# Reshaping an antibody against Sin3b

The starting design is an antibody Fv whose heavy chain (HC) rests on a largely acidic, helical face of Aspergillus Sin3b, while its light chain (LC) sits alongside. Every structure and binding effect described here is predicted by computation, not measured.

Target sequence: MSSSEPGRSSQKGSGNDGSMGIMDAASFVNKVKDRFAERPELFNEFLLILQAYQRESRPLRKVYEQVEDLFGGEPDLMKDFKKFLPETTAYGR

Starting design: VH: QVQLKESGPGLVAPSQSLSITCTVSGFELTDLNVSWIRQPPGKGLEWLGVIRSSGFTFYNSAFLSRLSISKDNSKSQVFLKMNSLQTDDTAIYYCVRIASSEPTVWGAGTTVTVSS VL: DVLMTQTPLSLPVSLGDQASISCRSSQSKGHPNGYENMEWYLQKPGQSPQLLIYKASHRASGVPDRFSGSGSGTDFTLKINRVEAEDLGLYYCFQRRLGLTTFGGGTKLEIK

Computed backbone of the complex, before any changes:
């Protein structure tokens, strides 16, 4: 397992060494669902926004703006959402 | 530039229905939400409701039984319908684009007077 | 429904005074820090309301730095450091949360 440095172990290295937060996509989605429990339509809207991105190739910038509006009163949700974006380099780097 | 313009009937008799059209430009109704807000003469602002980009609507509970908001995305129009008007429904009615990360943009407002 | 209690209803000042306006929300549900969607508006006579503060403490573009917003939880404050004549009018607080929006009852800032 793992490589003792570096370059030598093109072999499958030691996996998963704490770079993976314990928050995963399912946990985040449940957090959103719980936060909007009294307004489940807003949770459904979140899912619709994600579906539009995935199925309709909607530009990420528009998806980001819609999620930002939905989570505007919930800054921790917005911070968590940013962690799951595949193009963080595109808008942060 | 984002703009919203209301068009309403001006004068409405008591017990009748109000219909107002908000025509928007500078953004797509599939991207952003539109709220309706009114201001009775000499009084404060009242939030009536919102139609979200998704089409879901939320209403102020005081108006829930007689208020309906809808839209036509392709025409960039949002519609307000309010039933059973009384004289205290006299107000300036605004459509308003409210977003978390951008300044709020107000329509110019349309005055509705409820009088026999 | 959420009630927004805004005080005072009338705030007479002299030019140059500091003014302070408060809003209290009756809503106890939601995230303790989630009231960042508090906004403050100024409505001058004959005009539409104009945004002063958003996200509780961020000044809108073009708003002088004598305006500041603060608060958390259910209690929020707008302060005007040195009132100028152009600041007179009707002030409103606005909160959007979980699909609902409410305005406070308003505060008339006027010359005493």
């Amino acid at each position: 397992m793992s490589s003792s440095e570096p370059g030598r172990s093109s072999q499958k290295g030691s996996g998963n060494d704490g770079s993976m937060g314990i928050m995963d996509a399912a946990s985040f989605v449940n957090k959103v669902k719980d936060r909007f429990a009294e307004r489940p339509e807003l949770f459904n809207e979140f899912l619709l926004i994600l579906q539009a991105y995935q199925r309709e190739s909607r530009p990420l910038r528009k998806v980001y703006e819609q999620v930002e509006d939905l989570f505007g009163g919930e800054p921790d949700l917005m911070k968590d959402f940013k962690k799951f974006l595949p193009e963080t380099t595109a808008y942060g780097r | 530039q984002v703009q919203l313009k209301e068009s309403g009937p001006g004068l409405v008799a008591p017990s009748q229905s109000l219909s107002i059209t908000c025509t928007v430009s500078g953004f797509e109704l599939t991207d952003l939400n539109v709220s309706w807000i009114r201001q009775p003469p000499g009084k404060g602002l009242e939030w009536l409701g919102v139609i979200r980009s998704s089409g879901f609507t939320f209403y102020n509970s005081a108006f829930l039984s007689r208020l309906s908001i809808s839209k036509d995305n392709s025409k960039s129009q949002v519609f307000l319908k309010m039933n059973s008007l009384q004289t205290d429904d006299t107000a300036i009615y605004y459509c308003v684009r409210i977003a978390s990360s951008e300044p709020t943009v107000w329509g110019a407002g349309t005055t509705v007077t409820v009088s026999s | 429904d959420v009630l927004m209690t805004q005080t005072p209803l009338s705030l007479p000042v002299s030019l140059g005074d500091q003014a302070s306006i408060s809003c209290r929300s009756s809503q106890s549900k939601g995230h303790p820090n989630g009231y960042e969607n508090m906004e403050w508006y100024l409505q001058k006579p004959g005009q539409s309301p104009q945004l002063l503060i958003y996200k509780a403490s961020h000044r809108a573009s073009g708003v002088p730095d004598r305006f500041s917003g603060s608060g958390s939880g259910t209690d929020f404050t707008l302060k005007i450091n040195r009132v100028e004549a152009e600041d007179l009018g009707l002030y409103y607080c606005f909160q959007r949360r979980l699909g609902l929006t409410t305005f406070g009852g308003g505060t008339k800032l006027e010359i005493k």

Numbering is sequential along each chain, and residues without HC or LC belong to the target. HC R52 forms salt bridges with E45 and D69, HC D31 pairs with R58 and K62, and HC F56 and HC F58 lie around E41. Each round tries a set of swaps on the current lead, initially this design.

## Round 1: HC S to D at position 101, LC L to F at position 100

Problem: HC S101 hydrogen-bonds to E68, and LC L100 rests against R39. What do an acid and a ring do here?

Solution: The variant is a poorer predicted binder and is dropped. LC F100 still meets R39, but HC D101 puts negative charge beside E68, suggesting repulsion.

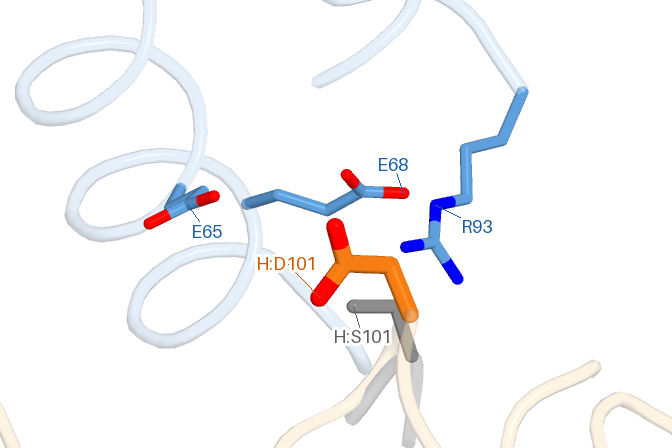
HC S to D at position 101, with the old side chain gray, the new one orange, and target E65, E68 and R93 blue. Dashes in these pictures mark polar contacts in a single prediction; the text goes by what most predictions agree on, which may be fewer bonds.

## Round 2: HC D to E at position 31, S to T at 54, F to D at 56

Problem: HC D31 bridges R58 and K62, HC S54 hydrogen-bonds to E45, and HC F56 covers E41, N44 and E45. How do their replacements fare?

Solution: They are predicted to destabilize the complex greatly and are discarded. No reliable pose emerges, though an acid near E41 and E45 is a plausible liability.

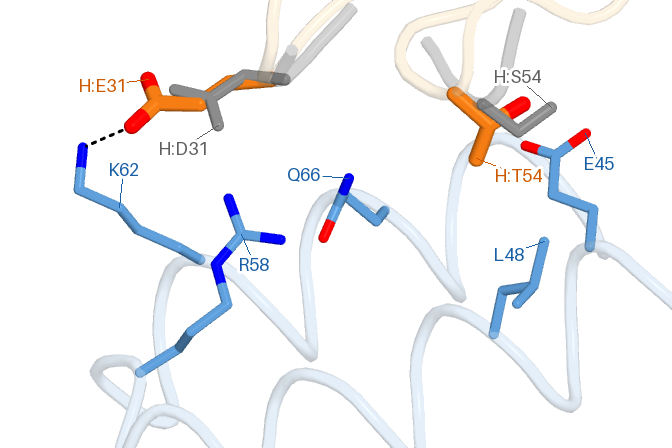
HC D to E at position 31 and S to T at 54, with target E45, R58 and K62.

## Round 3: HC D to N at position 31, R to S at 52

Problem: HC D31 pairs with R58 and K62, and HC R52 with E45 and D69. What if both become neutral?

Solution: The predicted effect is strongly negative, so the current lead stands. The variant's placement is uncertain, but neither new side chain can form a salt bridge, which probably matters.

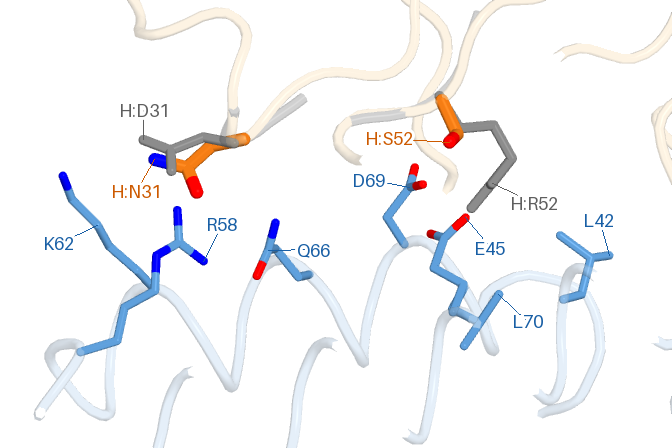
HC R to S at position 52 and D to N at 31, overlaid on the earlier pose, with target E45, K62 and D69.

## Round 4: HC F to M at position 56, LC G to L at position 34

Problem: HC F56 lies across E41, N44 and E45, while LC G34 has no lasting contact. What do two aliphatic side chains bring?

Solution: A poorer predicted binder results and is set aside. HC M56 keeps only E45, and LC L34 merely grazes G73. Lost packing near E41 may contribute.

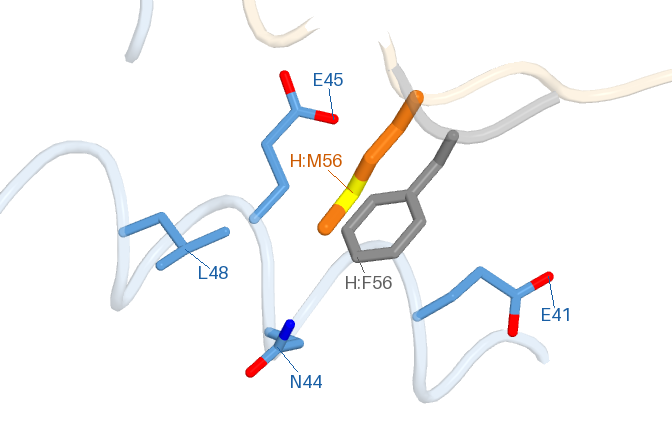
HC F to M at position 56, with target E41, N44 and E45.

## Round 5: LC G to L at position 99, L to T at 100

Problem: LC G99 brushes L42, and LC L100 leans on R39. Does moving the leucine one place matter?

Solution: The pair is predicted to destabilize the complex severely and is dropped. LC L99 gains packing against L42, while LC T100 hardly reaches R39. These contacts do not explain so large a loss.

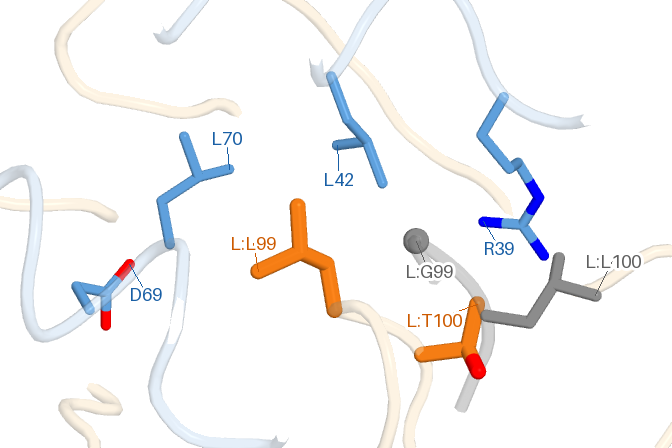
LC G to L at position 99 and L to T at 100, with target R39 and L42.

## Round 6: LC Y to F at position 35, R to K at 97, L to V at 100

Problem: LC Y35 has no stable partner, LC R97 pairs with E74, and LC L100 meets R39. What follows from three conservative swaps?

Solution: Predicted binding is about unchanged, and the current lead stays. LC K97 keeps the salt bridge and hydrogen-bonds to the G73 backbone. LC V100 only skims R39, so that packing may be dispensable or compensated.

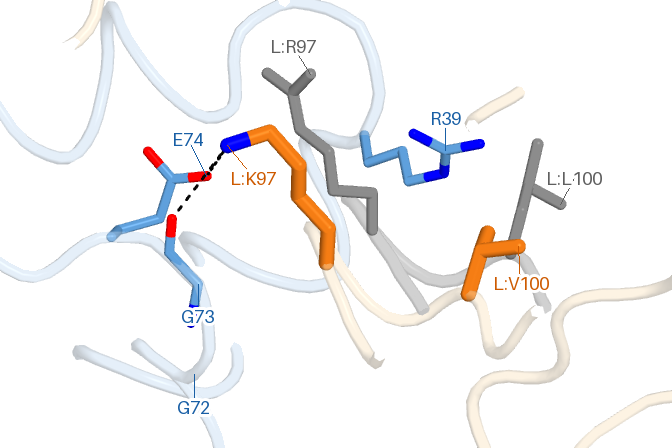
LC R to K at position 97 and L to V at 100, with target R39, G73 and E74.

## Round 7: HC R to K at position 52, LC M to L at position 38, LC L to G at 98

Problem: HC R52 bridges E45 and D69 and touches L42. LC L98 meets F36 and hydrogen-bonds through its backbone to R39, while LC M38 has no regular contact. How does the complex respond?

Solution: The predicted effect is negative, and nothing is kept. HC K52 retains both bridges, but the pose moves, LC G98 makes only glancing contacts, and HC D31 loses R58. Charge alone seems insufficient to hold the arrangement.

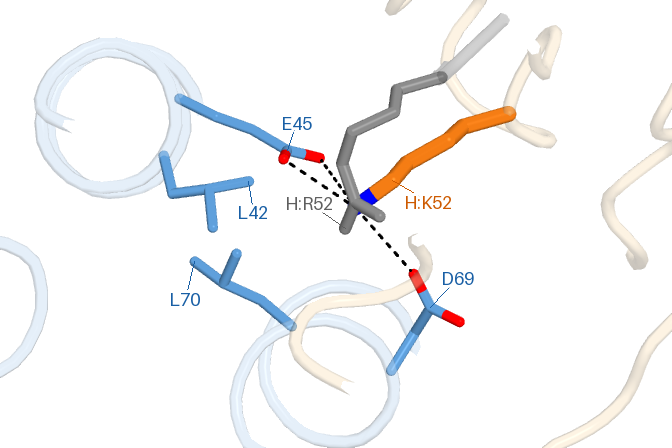
HC R to K at position 52, with target L42, E45 and D69.

## Round 8: HC D to E at position 31, LC K to R at position 29

Problem: HC D31 engages R58 and K62, and LC K29 grazes E38. What happens when shapes change but charges remain?

Solution: The predicted effect is roughly neutral, leaving the current lead in place. HC E31 bridges only K62, and LC R29 still grazes E38. The R58 bridge appears optional.

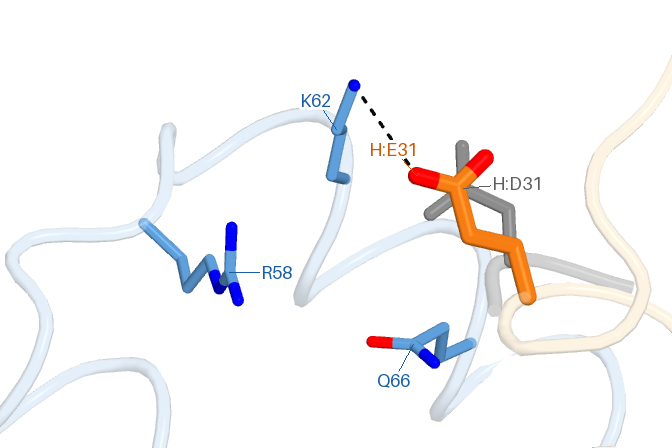
HC D to E at position 31, with target R58 and K62.

## Round 9: HC S to R at position 54, HC F to Y at 58, LC K to S at position 29

Problem: HC S54 hydrogen-bonds to E45, HC F58 covers R39, E41 and L42, and LC K29 brushes E38. Do these swaps help or hurt?

Solution: They are predicted to destabilize the complex and are left behind. HC R54 reaches I49 and bridges E56 but approaches the positive R58. HC Y58 trades R39 packing for a hydrogen bond to the E41 backbone. Either the repulsion or that trade could be responsible.

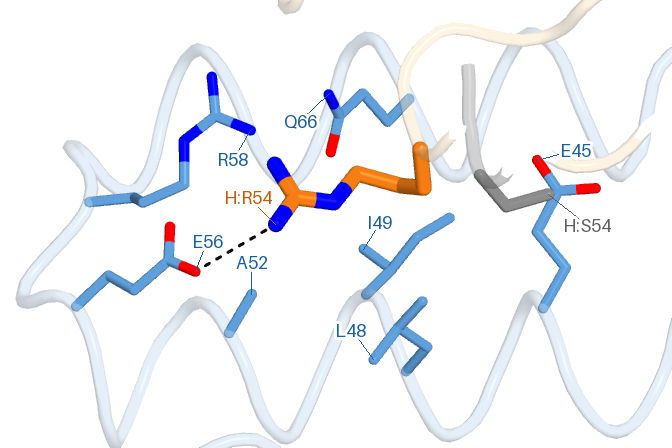
HC S to R at position 54, with target I49, E56 and R58.

## Round 10: HC S to E at position 54, F to M at 58

Problem: HC S54 contacts E45, and HC F58 sits against R39, E41 and L42. How do glutamate and methionine compare?

Solution: This is a far poorer predicted binder, and it is discarded. There is no dependable pose, so repulsion between HC E54 and E45 is only an inference.

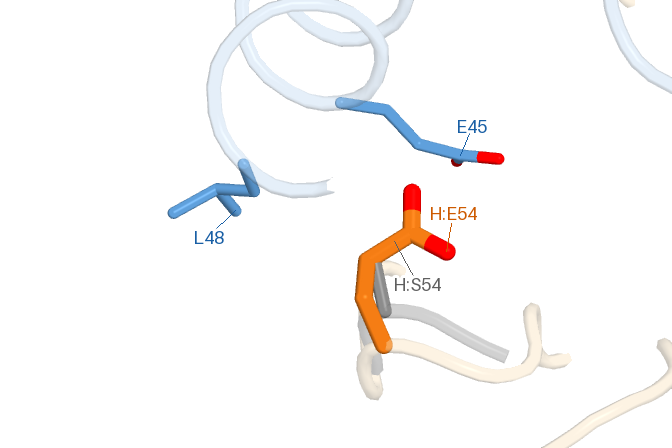
HC S to E at position 54, overlaid on the earlier pose, with target E45 and L48.

## Round 11: HC S to N at position 54, HC S to D at 101, LC E to W at position 36

Problem: HC S54 and HC S101 hydrogen-bond to E45 and E68 respectively, and LC E36 rests on P75. What does replacing all three do?

Solution: The predicted effect is sharply negative, so none is retained. The pose is unresolved. HC D101 may again repel E68, but its share cannot be separated.

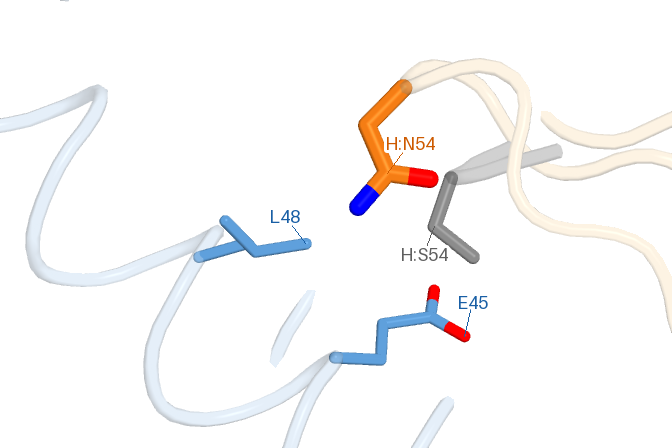
HC S to N at position 54, with target E45 and L48.

## Round 12: HC T to N at position 30, HC F to T at 58, LC R to K at position 96

Problem: The HC T30 backbone hydrogen-bonds to Q66, HC F58 spans R39, E41 and L42, and LC R96 lacks a steady partner. Where do these swaps take the design?

Solution: Predicted binding is poorer, and the current lead holds. HC N30 loses Q66 and HC T58 keeps only R39, possibly a cumulative cost.

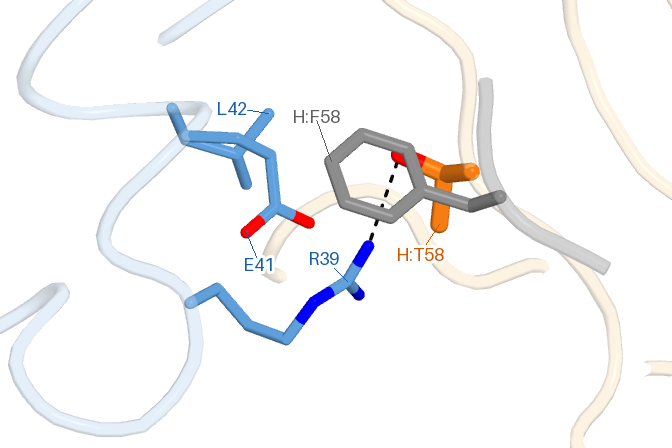
HC F to T at position 58, with target R39, E41 and L42.

## Round 13: HC R to V at position 52, LC L to W at position 98

Problem: HC R52 pairs with E45 and D69, and LC L98 contacts F36 and R39. How are valine and tryptophan received?

Solution: They are predicted to destabilize the complex heavily and are dropped. No trustworthy pose is found. Valine cannot pair with acids, and tryptophan may be too bulky.

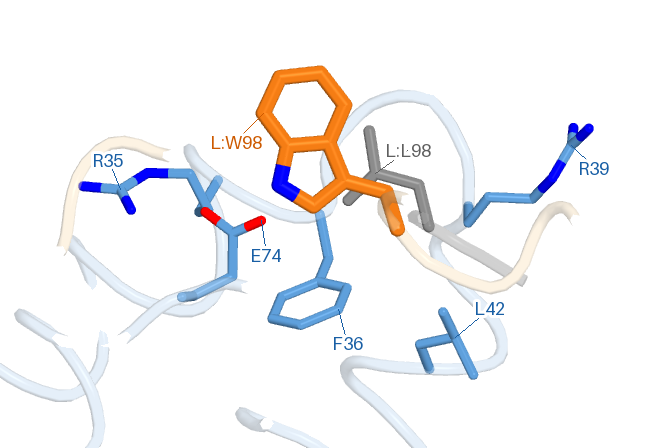
LC L to W at position 98, overlaid on the earlier pose, with target F36, R39 and L42.

## Round 14: HC F to S at position 58, LC G to D at position 34, LC R to H at 97

Problem: HC F58 covers R39, E41 and L42, LC G34 has no lasting contact, and LC R97 bridges E74. What is the net effect?

Solution: Predicted binding stays about level, and the swaps are not adopted. HC S58 hydrogen-bonds to R39, LC H97 to E74, and HC S100 to the E68 backbone. These may offset the lost ring and the bonds that HC N33 and HC R52 no longer make to D69.

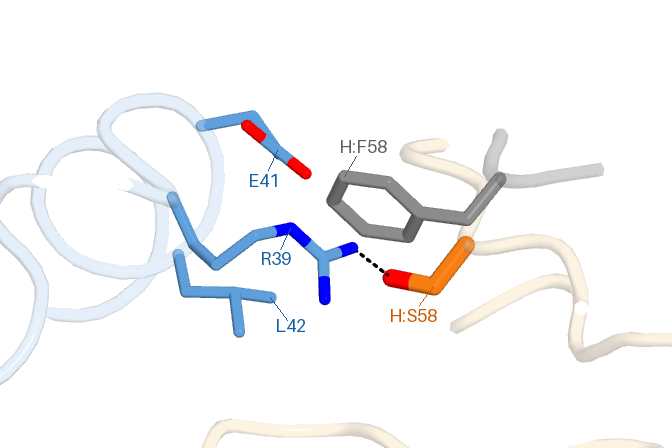
HC F to S at position 58, with target R39, E41 and L42.

## Round 15: HC S to L at position 53, S to K at 54, S to P at 100

Problem: HC S53 skims E45 and Q66, HC S54 hydrogen-bonds to E45, and HC S100 brushes E68, D69 and G72. What comes of exchanging three serines?

Solution: The variant is a better predicted binder and becomes the current lead. HC L53 settles against E45 and Q66, and HC P100 against E68 and D69. HC K54 lies along E45, L48 and I49, despite nearby R58. Fuller packing probably helps, though no single swap can be credited.

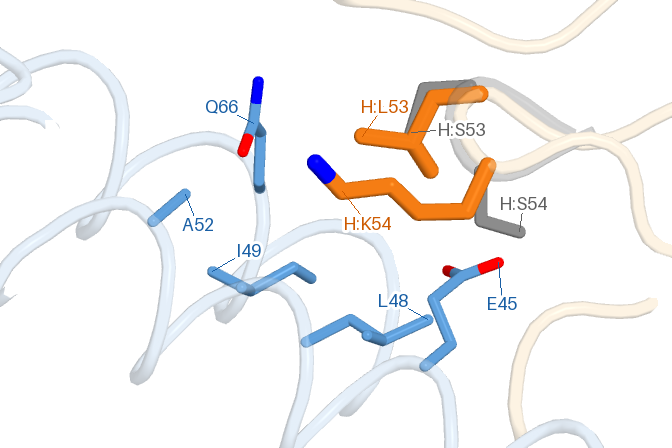
HC S to K at position 54 and S to L at 53, with target E45, L48, I49 and Q66.

## Round 16: HC K to L at position 54, LC T to Y at position 101

Problem: HC K54 runs along E45, L48 and I49 near R58, while LC T101 has no stable contact. How do leucine and tyrosine perform?

Solution: The predicted effect is negative, so both are dropped. HC L54 misses I49, LC Y101 scarcely reaches D69, and HC D31 loses a hydrogen bond to Q66. Lysine's reach may outweigh its proximity to R58.

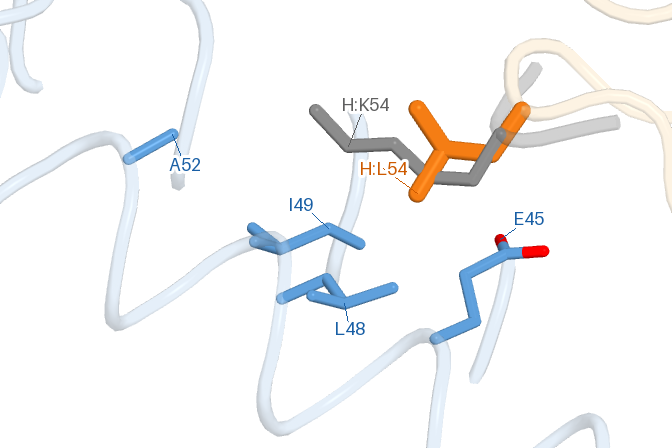
HC K to L at position 54, with target E45, L48 and I49.

## Round 17: HC F to V at position 56, LC G to D at position 99

Problem: HC F56 now lies on E41, E45 and L48, and LC G99 grazes L70. What do a smaller hydrophobe and an added acid do?

Solution: Together they are predicted to stabilize the complex greatly, and both are kept. The pose shifts, with HC V56 against E41 and L42, HC L53 reaching I49, and HC P100 meeting E65. LC D99 has no persistent contact. The gain may come from this reseating, which either swap could drive.

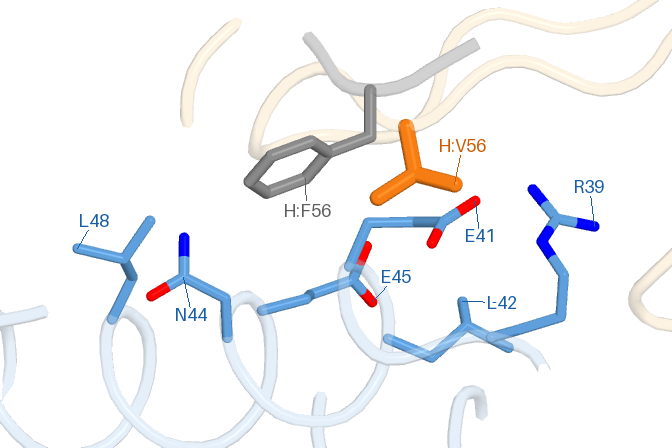
HC F to V at position 56, with target E41, L42 and E45.

## What Sin3b wants from a binder

The best design combines the swaps of rounds 15 and 17 and is a far better predicted binder than the start.

Final design: VH: QVQLKESGPGLVAPSQSLSITCTVSGFELTDLNVSWIRQPPGKGLEWLGVIRLKGVTFYNSAFLSRLSISKDNSKSQVFLKMNSLQTDDTAIYYCVRIAPSEPTVWGAGTTVTVSS VL: DVLMTQTPLSLPVSLGDQASISCRSSQSKGHPNGYENMEWYLQKPGQSPQLLIYKASHRASGVPDRFSGSGSGTDFTLKINRVEAEDLGLYYCFQRRLDLTTFGGGTKLEIK

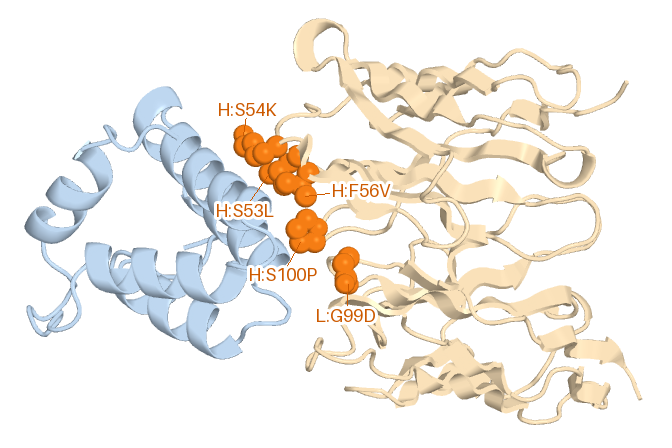
The final complex, with the target pale blue, the binder pale orange, and side chains that differ from the start as orange spheres.

The heavy chain carries this confidently modelled interface. The predictions favor arginine at HC 52 for E45 and D69, and an acid at HC 31 for K62. Small polar residues add hydrogen bonds, HC N33 to D69 and HC S101 to E65.

Around these, they favor close packing: leucine at HC 53 and lysine at HC 54 toward E45 and I49, proline at HC 100 on E65 and D69, and valine at HC 56 on L42, alongside HC F58 and LC L98. The new residues, including LC D99, are supported only in combination.

Though also drawn from combined swaps, the predictions argue against acids at HC 54, 56 or 101, where the target is already negative, and against replacing HC R52 or LC L98.